# Antibody Fv mutants against a Nitratireductor DUF3168 domain-containing protein

Target, a DUF3168 domain-containing protein from Nitratireductor (residues unprefixed): MLDAAFELQKAVFGALAADVALTGALGGAKLYDLAPARTAYPYVMFGPASAHDWSTDTEEGSEHFFTVNVWSNGKGRREALQLMDRIDTVLKGSSLPVAGHQLVNLRREGSEIRFDEDLIAYHGLMRFRAVIEPV

Starting Fv (heavy chain H: and light chain L:, each numbered sequentially): VH: DVQLQESGPSLVKPSQTLSLTCSVTGDSIAKGSWSWIRKFPGNRLEYMGYVDYKGTTNYNPSLKSRISITRDTSKNQYYLDLNSVTTEDTATYYCANRQGNYWGQGTLVTVSA VL: DIVLTQSPATLSVTPGNSVSLSCRASQSVGRSLHWYQQKSHESPRLLIKYPEFLQSGIPSRFSGSGSGTDFTLSINSVETEDFGMYFCQQRKNGQTTFGGGTKLEIK

Folding the sequences together gives this model.
Amino acid sequence: MLDAAFELQKAVFGALAADVALTGALGGAKLYDLAPARTAYPYVMFGPASAHDWSTDTEEGSEHFFTVNVWSNGKGRREALQLMDRIDTVLKGSSLPVAGHQLVNLRREGSEIRFDEDLIAYHGLMRFRAVIEPV
Amino acid sequence: DVQLQESGPSLVKPSQTLSLTCSVTGDSIAKGSWSWIRKFPGNRLEYMGYVDYKGTTNYNPSLKSRISITRDTSKNQYYLDLNSVTTEDTATYYCANRQGNYWGQGTLVTVSA
Amino acid sequence: DIVLTQSPATLSVTPGNSVSLSCRASQSVGRSLHWYQQKSHESPRLLIKYPEFLQSGIPSRFSGSGSGTDFTLSINSVETEDFGMYFCQQRKNGQTTFGGGTKLEIK
């Protein structure tokens, strides 16, 4: 459901923005849907999301995939990896308040880190899967 | 954290209305959906219906002519009324949230002349 | 109405052995199938949602599988605390029904 996907994104954003260790490491609440031009590193940006209905006639559960992107211009991978580890820890926590819905399961499906030669920065990509049902 | 407790009479006469209360603590009922389930002698469970966070109800079709589920958010309670009971309505009645992860302890209601 | 048929009705097992409990739906319920345990004098306890998602606090020896019409609850290495009734539940289109239950008892 699109309503569930929107509420999930808001809940994920809220949880990351509320985490003092993460925002401290970013140098502020540097979490964006679309980062402004010339945003200073490091920062976090949400990536594409998709949703899949579990059943044929559903007001029931749905499966959601989304990405979280870390950008860092540190001398090596360490800053990006530390930010990714913190994001994983925060989202592994037991309860994201998804308004009008209940989170059934949230799991990191994979991650990768690449150096972007054009931007002279590390890009950490994290893929997550969530299962959500209505209240 | 969230706790549910059924209350009401344990004995009801045939043709009367069975009325039960579920008291909820630890969260507001205005934000959730709340159900009634009953267990007959012989371990058969029947889902009776629910009231959602908007106050909209959904009832088991077999009970639709006799059942009413209502709520009072100021008291944090919701209610079951089952009209025109017969001895076949003798069961243990449970309140639970719609997701099924919080249940009351259950209350046995006997319908007998 | 969607009818859920659980088999066997009673399953006797020695602790330490593994078991599988069956739930069959009269028509497809997709993945909207959930499992409950009920011990004597207790309320039902939700074990698994959407066949495979183990609820918080439920031991990892419990697992579930299936979709559509055929579903299985598995208990690997049954412990004495696992004896009791097991019910499947479907919620397709908001019309919730339960299976008839399987009694798991000590052999």

All structures and binding outcomes here are computed predictions, with no affinity measurements behind them.

## 1. H:Tyr53Ile and H:Gln99Asn

H:Tyr53 in CDR-H2 has no stable target contact, while H:Gln99 in CDR-H3 packs against Gln102 and Val135 and hydrogen-bonds to the Pro134 backbone. Carrying both mutations, the binder forms a stronger predicted interaction than the starting design, and both are kept.

H:Ile53 grazes Val135. The shorter H:Asn99 keeps the Pro134 bond but trades its former packing for packing and hydrogen bonding with Glu133. H:Asn101 and L:Lys49 gain bonds to Gln102. This added polar pairing may help, though neither mutation is isolated.

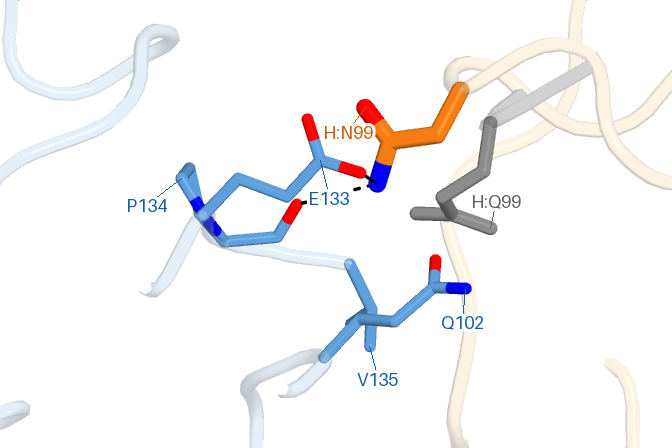
H:Gln99Asn with Gln102, Glu133, Pro134 and Val135; close-ups show the old side chain gray, the new one orange and target residues blue. Only one of the repeated predictions is pictured each time, with dashes for its possible hydrogen bonds; the text counts only contacts that most of the models share.

## 2. H:Lys31Phe and L:Lys92Asn

H:Lys31 in CDR-H1 brushes Val135, and L:Lys92 in CDR-L3 makes a backbone hydrogen bond with Glu60. Here the prediction is that binding is sharply down.

No reliable pose emerges. Both mutations remove positive charge, which may matter beside the target's acidic Asp57–Glu60 loop.

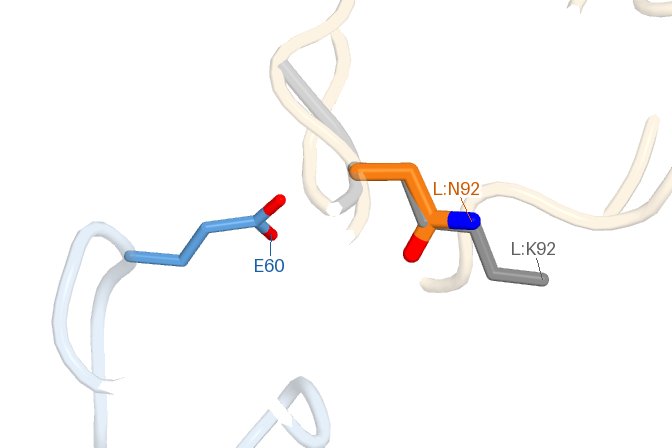
L:Lys92Asn with Glu60, the mutant laid onto the earlier design's pose.

## 3. H:Ser33Thr and L:Tyr50Arg

H:Ser33 in CDR-H1 hydrogen-bonds to the Val135 backbone. L:Tyr50 in CDR-L2 rests against Trp54, Gly61, Val104 and Glu133, bonding to Glu133 and the Gly61 backbone. By the model's reckoning, this mutant is a far weaker binder than the best design so far.

Its placement is uncertain. Arginine could pair with Glu133 but probably cannot replace the ring's packing, and threonine's extra methyl may crowd Val135.

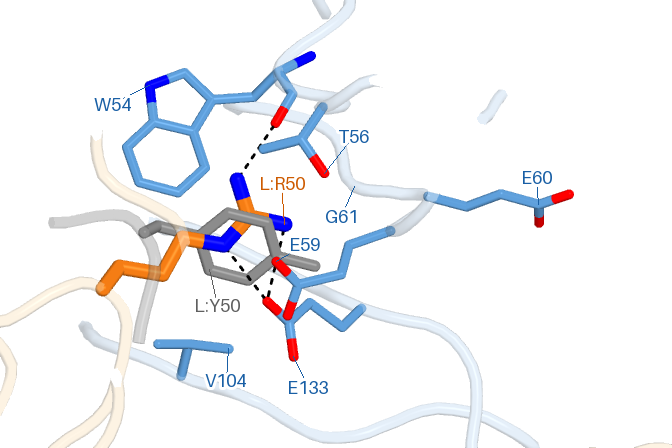
L:Tyr50Arg with Trp54, Thr56, Glu59, Glu60, Gly61, Val104 and Glu133.

## 4. L:Phe53Ser and L:Asn93Arg

L:Phe53 in CDR-L2 covers Trp54, Val104, Asn105 and Val131, and L:Asn93 in CDR-L3 hydrogen-bonds to Thr56. The binder bearing these mutations is expected to stick worse than the best design so far.

L:Ser53 only skims the target's strands, and L:Arg93 lies against Asp57. The pose shifts, adding bonds to Thr58 and Glu59 but losing bonds to Gln102 and Val135. Uncovering a largely hydrophobic patch is a plausible cause.

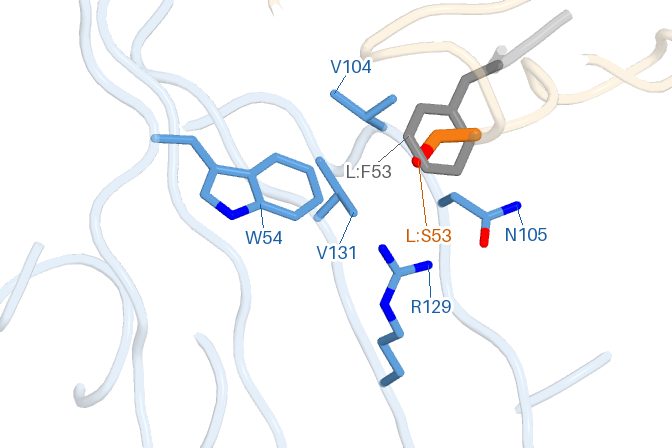
L:Phe53Ser with Trp54, Val104, Asn105, Arg129 and Val131.

## 5. H:Ser33Tyr and H:Tyr50Glu

These mutations replace H:Ser33, bonded to the Val135 backbone, and H:Tyr50 in CDR-H2, bonded to Glu59. The computed outcome for binding is a steep decline.

The model cannot place the mutant with confidence. H:Glu50 would bring negative charge toward Glu59, and tyrosine may be too bulky for the serine's site. Either could be responsible.

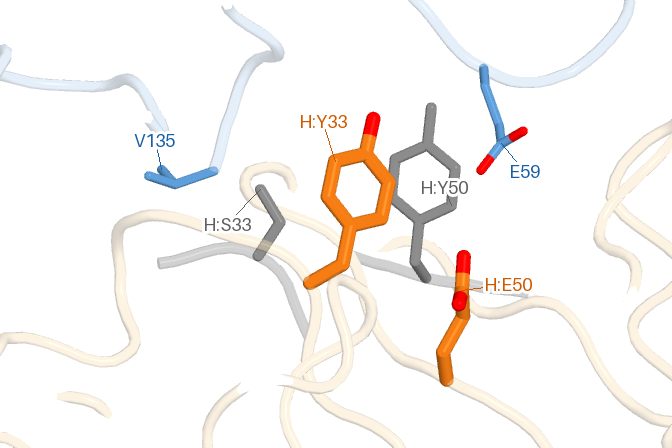
H:Ser33Tyr and H:Tyr50Glu with Glu59 and Val135.

## 6. L:Ser32Gly and L:Lys49Ile

L:Ser32 in CDR-L1 hydrogen-bonds to Glu60. The framework residue L:Lys49 bonds to Gln102, packs against Val104 and Glu133, and forms a salt bridge with Glu133. With these mutations, the predicted interaction is much weaker than that of the best design so far.

L:Gly32 grazes Thr56, and L:Ile49 retains only Val104. In a shifted pose, L:Lys92 pairs with Asp57, but L:Tyr50 loses Gly61 and its packing on Glu133. Giving up both residues' polar contacts at once may be too costly in this setting.

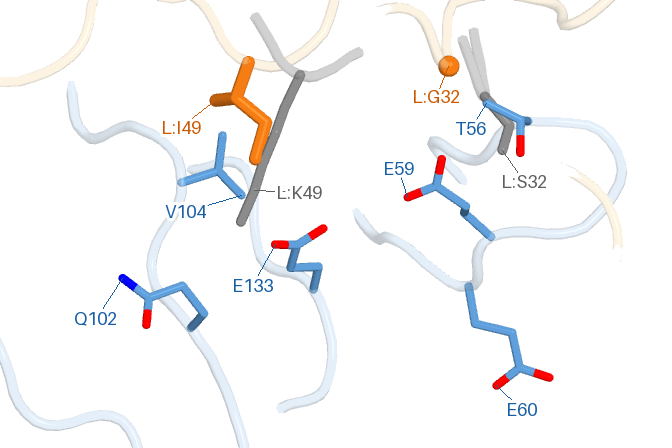
L:Lys49Ile and L:Ser32Gly with Thr56, Glu59, Glu60, Gln102, Val104 and Glu133.

## 7. H:Asn101Ala and L:Tyr50Phe

H:Asn101 in CDR-H3 hydrogen-bonds to Gln102, and L:Tyr50 both packs against the target and bonds to Gly61 and Glu133. The call from the model is that binding is about flat, and the mutations are not kept.

H:Ala101 makes no lasting contact, and L:Lys49 also lets go of Gln102. L:Phe50 loses the tyrosine's bonds but preserves its packing and adds Glu60. The ring thus seems more important than the hydroxyl, although a new salt bridge from H:Arg98 to Glu60 may offset some loss.

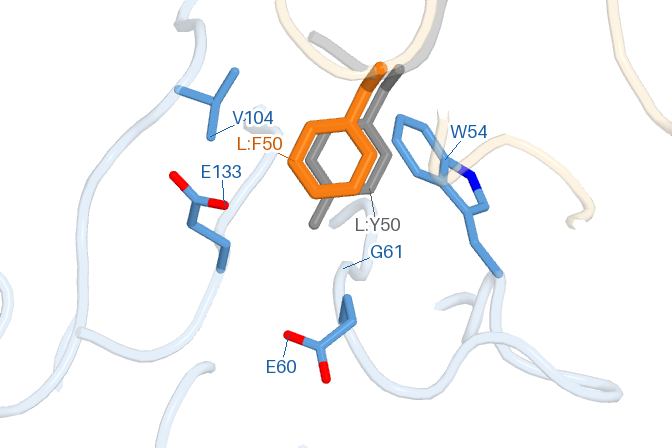
L:Tyr50Phe with Trp54, Glu60, Gly61, Val104 and Glu133.

## 8. L:Ser32Glu and L:Lys49Leu

L:Ser32 still bonds to Glu60, and L:Lys49 engages Gln102, Val104 and Glu133. The model rates this mutant a much poorer binder than the best design so far.

No dependable pose results. Glutamate facing the acidic loop is a likely source of repulsion, and leucine gives up the salt bridge, but their effects cannot be separated here.

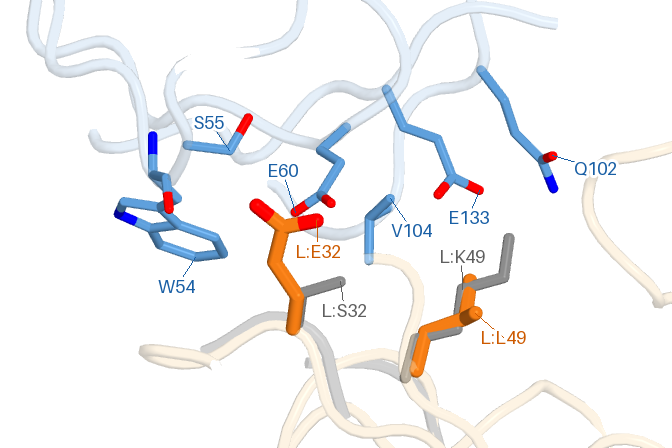
L:Ser32Glu and L:Lys49Leu with Trp54, Ser55, Glu60, Gln102, Val104 and Glu133, the mutant laid onto the earlier design's pose.

## 9. L:Gly30Ser and L:Asn93Lys

L:Gly30 in CDR-L1 has no stable contact, and L:Asn93 bonds to Thr56. The binder bearing these mutations is predicted to stick better than the best design so far, and both are carried forward.

Neither new residue touches the target consistently, so their own contacts do not explain the gain. The pose shifts: L:Arg91 gains a salt bridge with Glu59 and L:Gln55 bonds to the Val104 backbone, while bonds to Gln102 lapse. Added positive charge near the acidic loop may contribute.

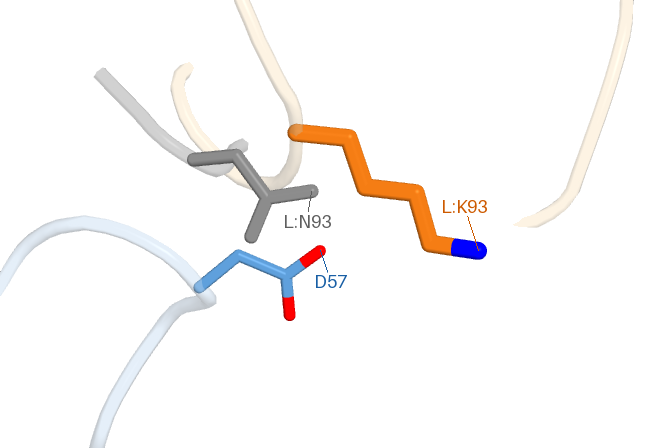
L:Asn93Lys with Asp57, the old binder laid onto the new pose.

## 10. H:Asn99Gln and L:Ser32Gly

H:Asn99 packs against Gln102 and bonds to Glu133 and the Pro134 backbone, while L:Ser32 now only brushes Thr56. The modelled outcome for binding is an improvement, and both mutations are kept.

The restored H:Gln99 exchanges the Glu133 bond for packing on Val135. L:Gly32 lightly touches Thr56, Thr58 and Glu59, and L:Ser28 gains a bond to Asp57, though H:Arg98 and L:Gln55 lose bonds to the target backbone. Unlike in mutant 6, the serine has no Glu60 bond to lose and L:Lys49 remains, so glycine may simply let the loop approach.

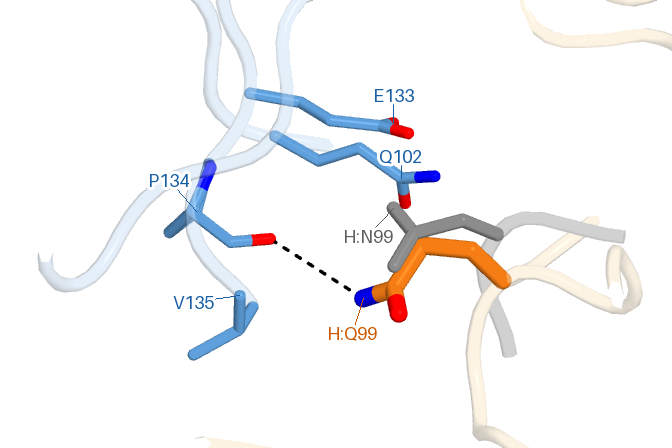
H:Asn99Gln with Gln102, Glu133, Pro134 and Val135.

## 11. L:Lys49Leu and L:Pro51Ala

L:Lys49 again bonds to Gln102 and keeps its salt bridge with Glu133, while L:Pro51 in CDR-L2 makes no steady contact. Carrying these mutations, the binder forms a stronger predicted interaction than the best design so far, and both are retained.

L:Leu49 packs against Val104, and L:Ala51 stays off the target. H:Gln99 leaves Pro134 and Val135 to bond with Glu133 and the Leu103 backbone, perhaps covering for the lysine. Alanine may also relax CDR-L2. The contrast with mutant 8 suggests that leucine's value depends on its surroundings.

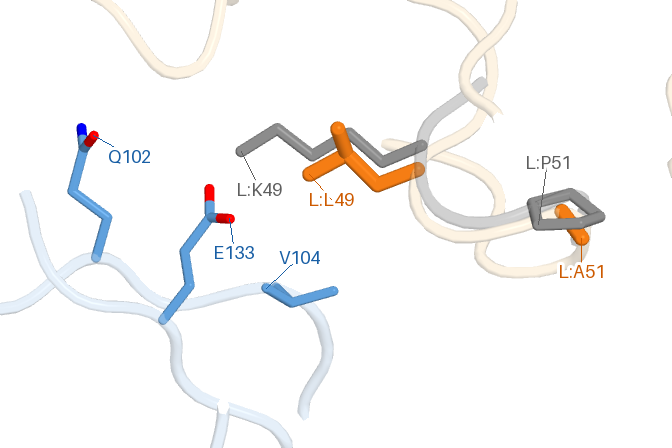
L:Lys49Leu and L:Pro51Ala with Gln102, Val104 and Glu133.

## 12. L:Ser30Leu and L:Tyr50Asn

L:Ser30 now lies against Thr56 and Asp57, bonding to the side chain and backbone of Asp57. L:Tyr50 packs against Trp54, Thr56, Glu59, Val104 and Glu133 and bonds to both glutamates. The prediction here is that binding is far down.

The mutant has no trustworthy pose. Leucine lacks the serine's hydroxyl, and asparagine, like arginine earlier, removes the ring. Both losses probably hurt.

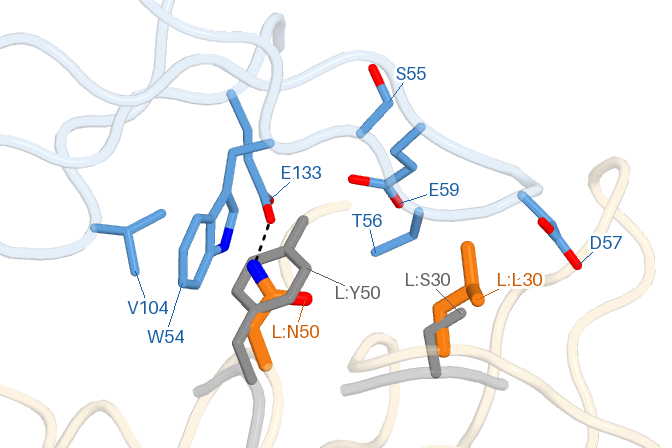
L:Tyr50Asn and L:Ser30Leu with Trp54, Ser55, Thr56, Asp57, Glu59, Val104 and Glu133.

## 13. H:Ile53Pro and L:Gly32Trp

H:Ile53 packs against Val135, and L:Gly32 skims Thr56, Thr58 and Glu59. By the model's reckoning, this mutant binds far more weakly than the best design so far.

No convincing pose is found. Tryptophan probably lacks room against the target loop, and proline may distort CDR-H2.

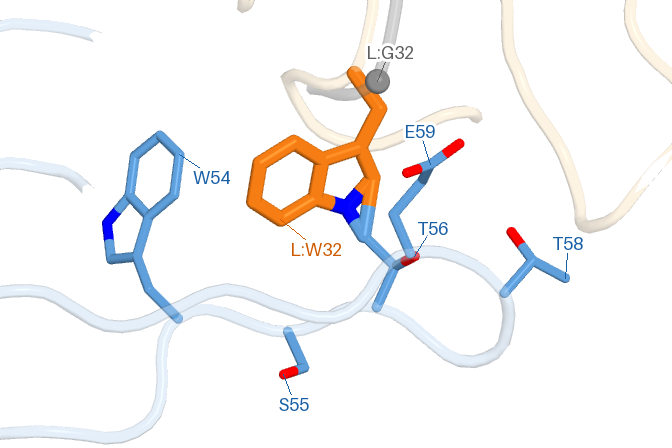
L:Gly32Trp with Trp54, Ser55, Thr56, Thr58 and Glu59.

## 14. H:Lys31Met and H:Ser33Gly

H:Lys31 brushes Val135, and H:Ser33 bonds to its backbone. The binder bearing these mutations is expected to stick worse than the best design so far.

H:Met31 grazes Ala99 and Val135, and H:Gly33 keeps only faint contact with Val135. H:Arg98 moves its bond from the Pro134 backbone to that of Val135. Losing the serine's hydroxyl or the lysine's charge could explain the decline.

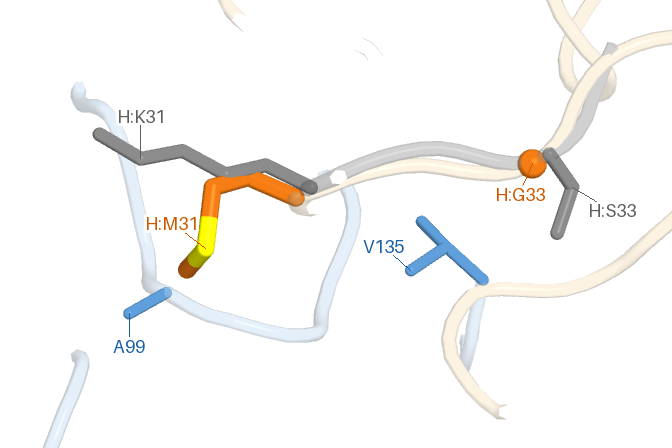
H:Lys31Met and H:Ser33Gly with Ala99 and Val135.

## What the predictions favor

Mutant 11 is the best overall, with a confidently modelled interface and far stronger predicted binding than the start. It carries H:Tyr53Ile, L:Gly30Ser, L:Ser32Gly, L:Lys49Leu, L:Pro51Ala and L:Asn93Lys.

Final sequence: VH: DVQLQESGPSLVKPSQTLSLTCSVTGDSIAKGSWSWIRKFPGNRLEYMGYVDIKGTTNYNPSLKSRISITRDTSKNQYYLDLNSVTTEDTATYYCANRQGNYWGQGTLVTVSA VL: DIVLTQSPATLSVTPGNSVSLSCRASQSVSRGLHWYQQKSHESPRLLILYAEFLQSGIPSRFSGSGSGTDFTLSINSVETEDFGMYFCQQRKKGQTTFGGGTKLEIK

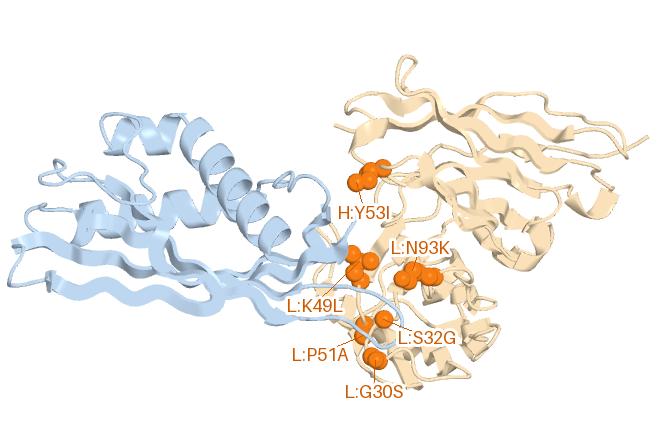
The final complex, with the target pale blue, the binder pale orange and side chains that differ from the start as orange spheres.

Over Trp54, Val104 and Val131, the predictions favor aromatic rings at L:Tyr50 and L:Phe53. Leucine at L:49 suits Val104 in the final setting, where H:Gln99, L:Tyr50 and L:Arg91 supply polar partners for Glu133.

The acidic loop favors hydrogen-bond donors and positive charge: L:Ser28 and L:Ser30 meet Asp57, while L:His34 and L:Arg91 meet Glu59. Position L:32 appears to need a small residue. At the end of the target sequence, H:Ser33 and H:Arg98 bond to the backbone, and H:Ile53 packs against Val135.

The predictions disfavor acidic residues facing the loop, bulk at L:30 or L:32, loss of either aromatic ring, and replacement of H:Ser33 or of the lysines at H:31 and L:92. Because every mutation is tested in a pair, these preferences remain inferences.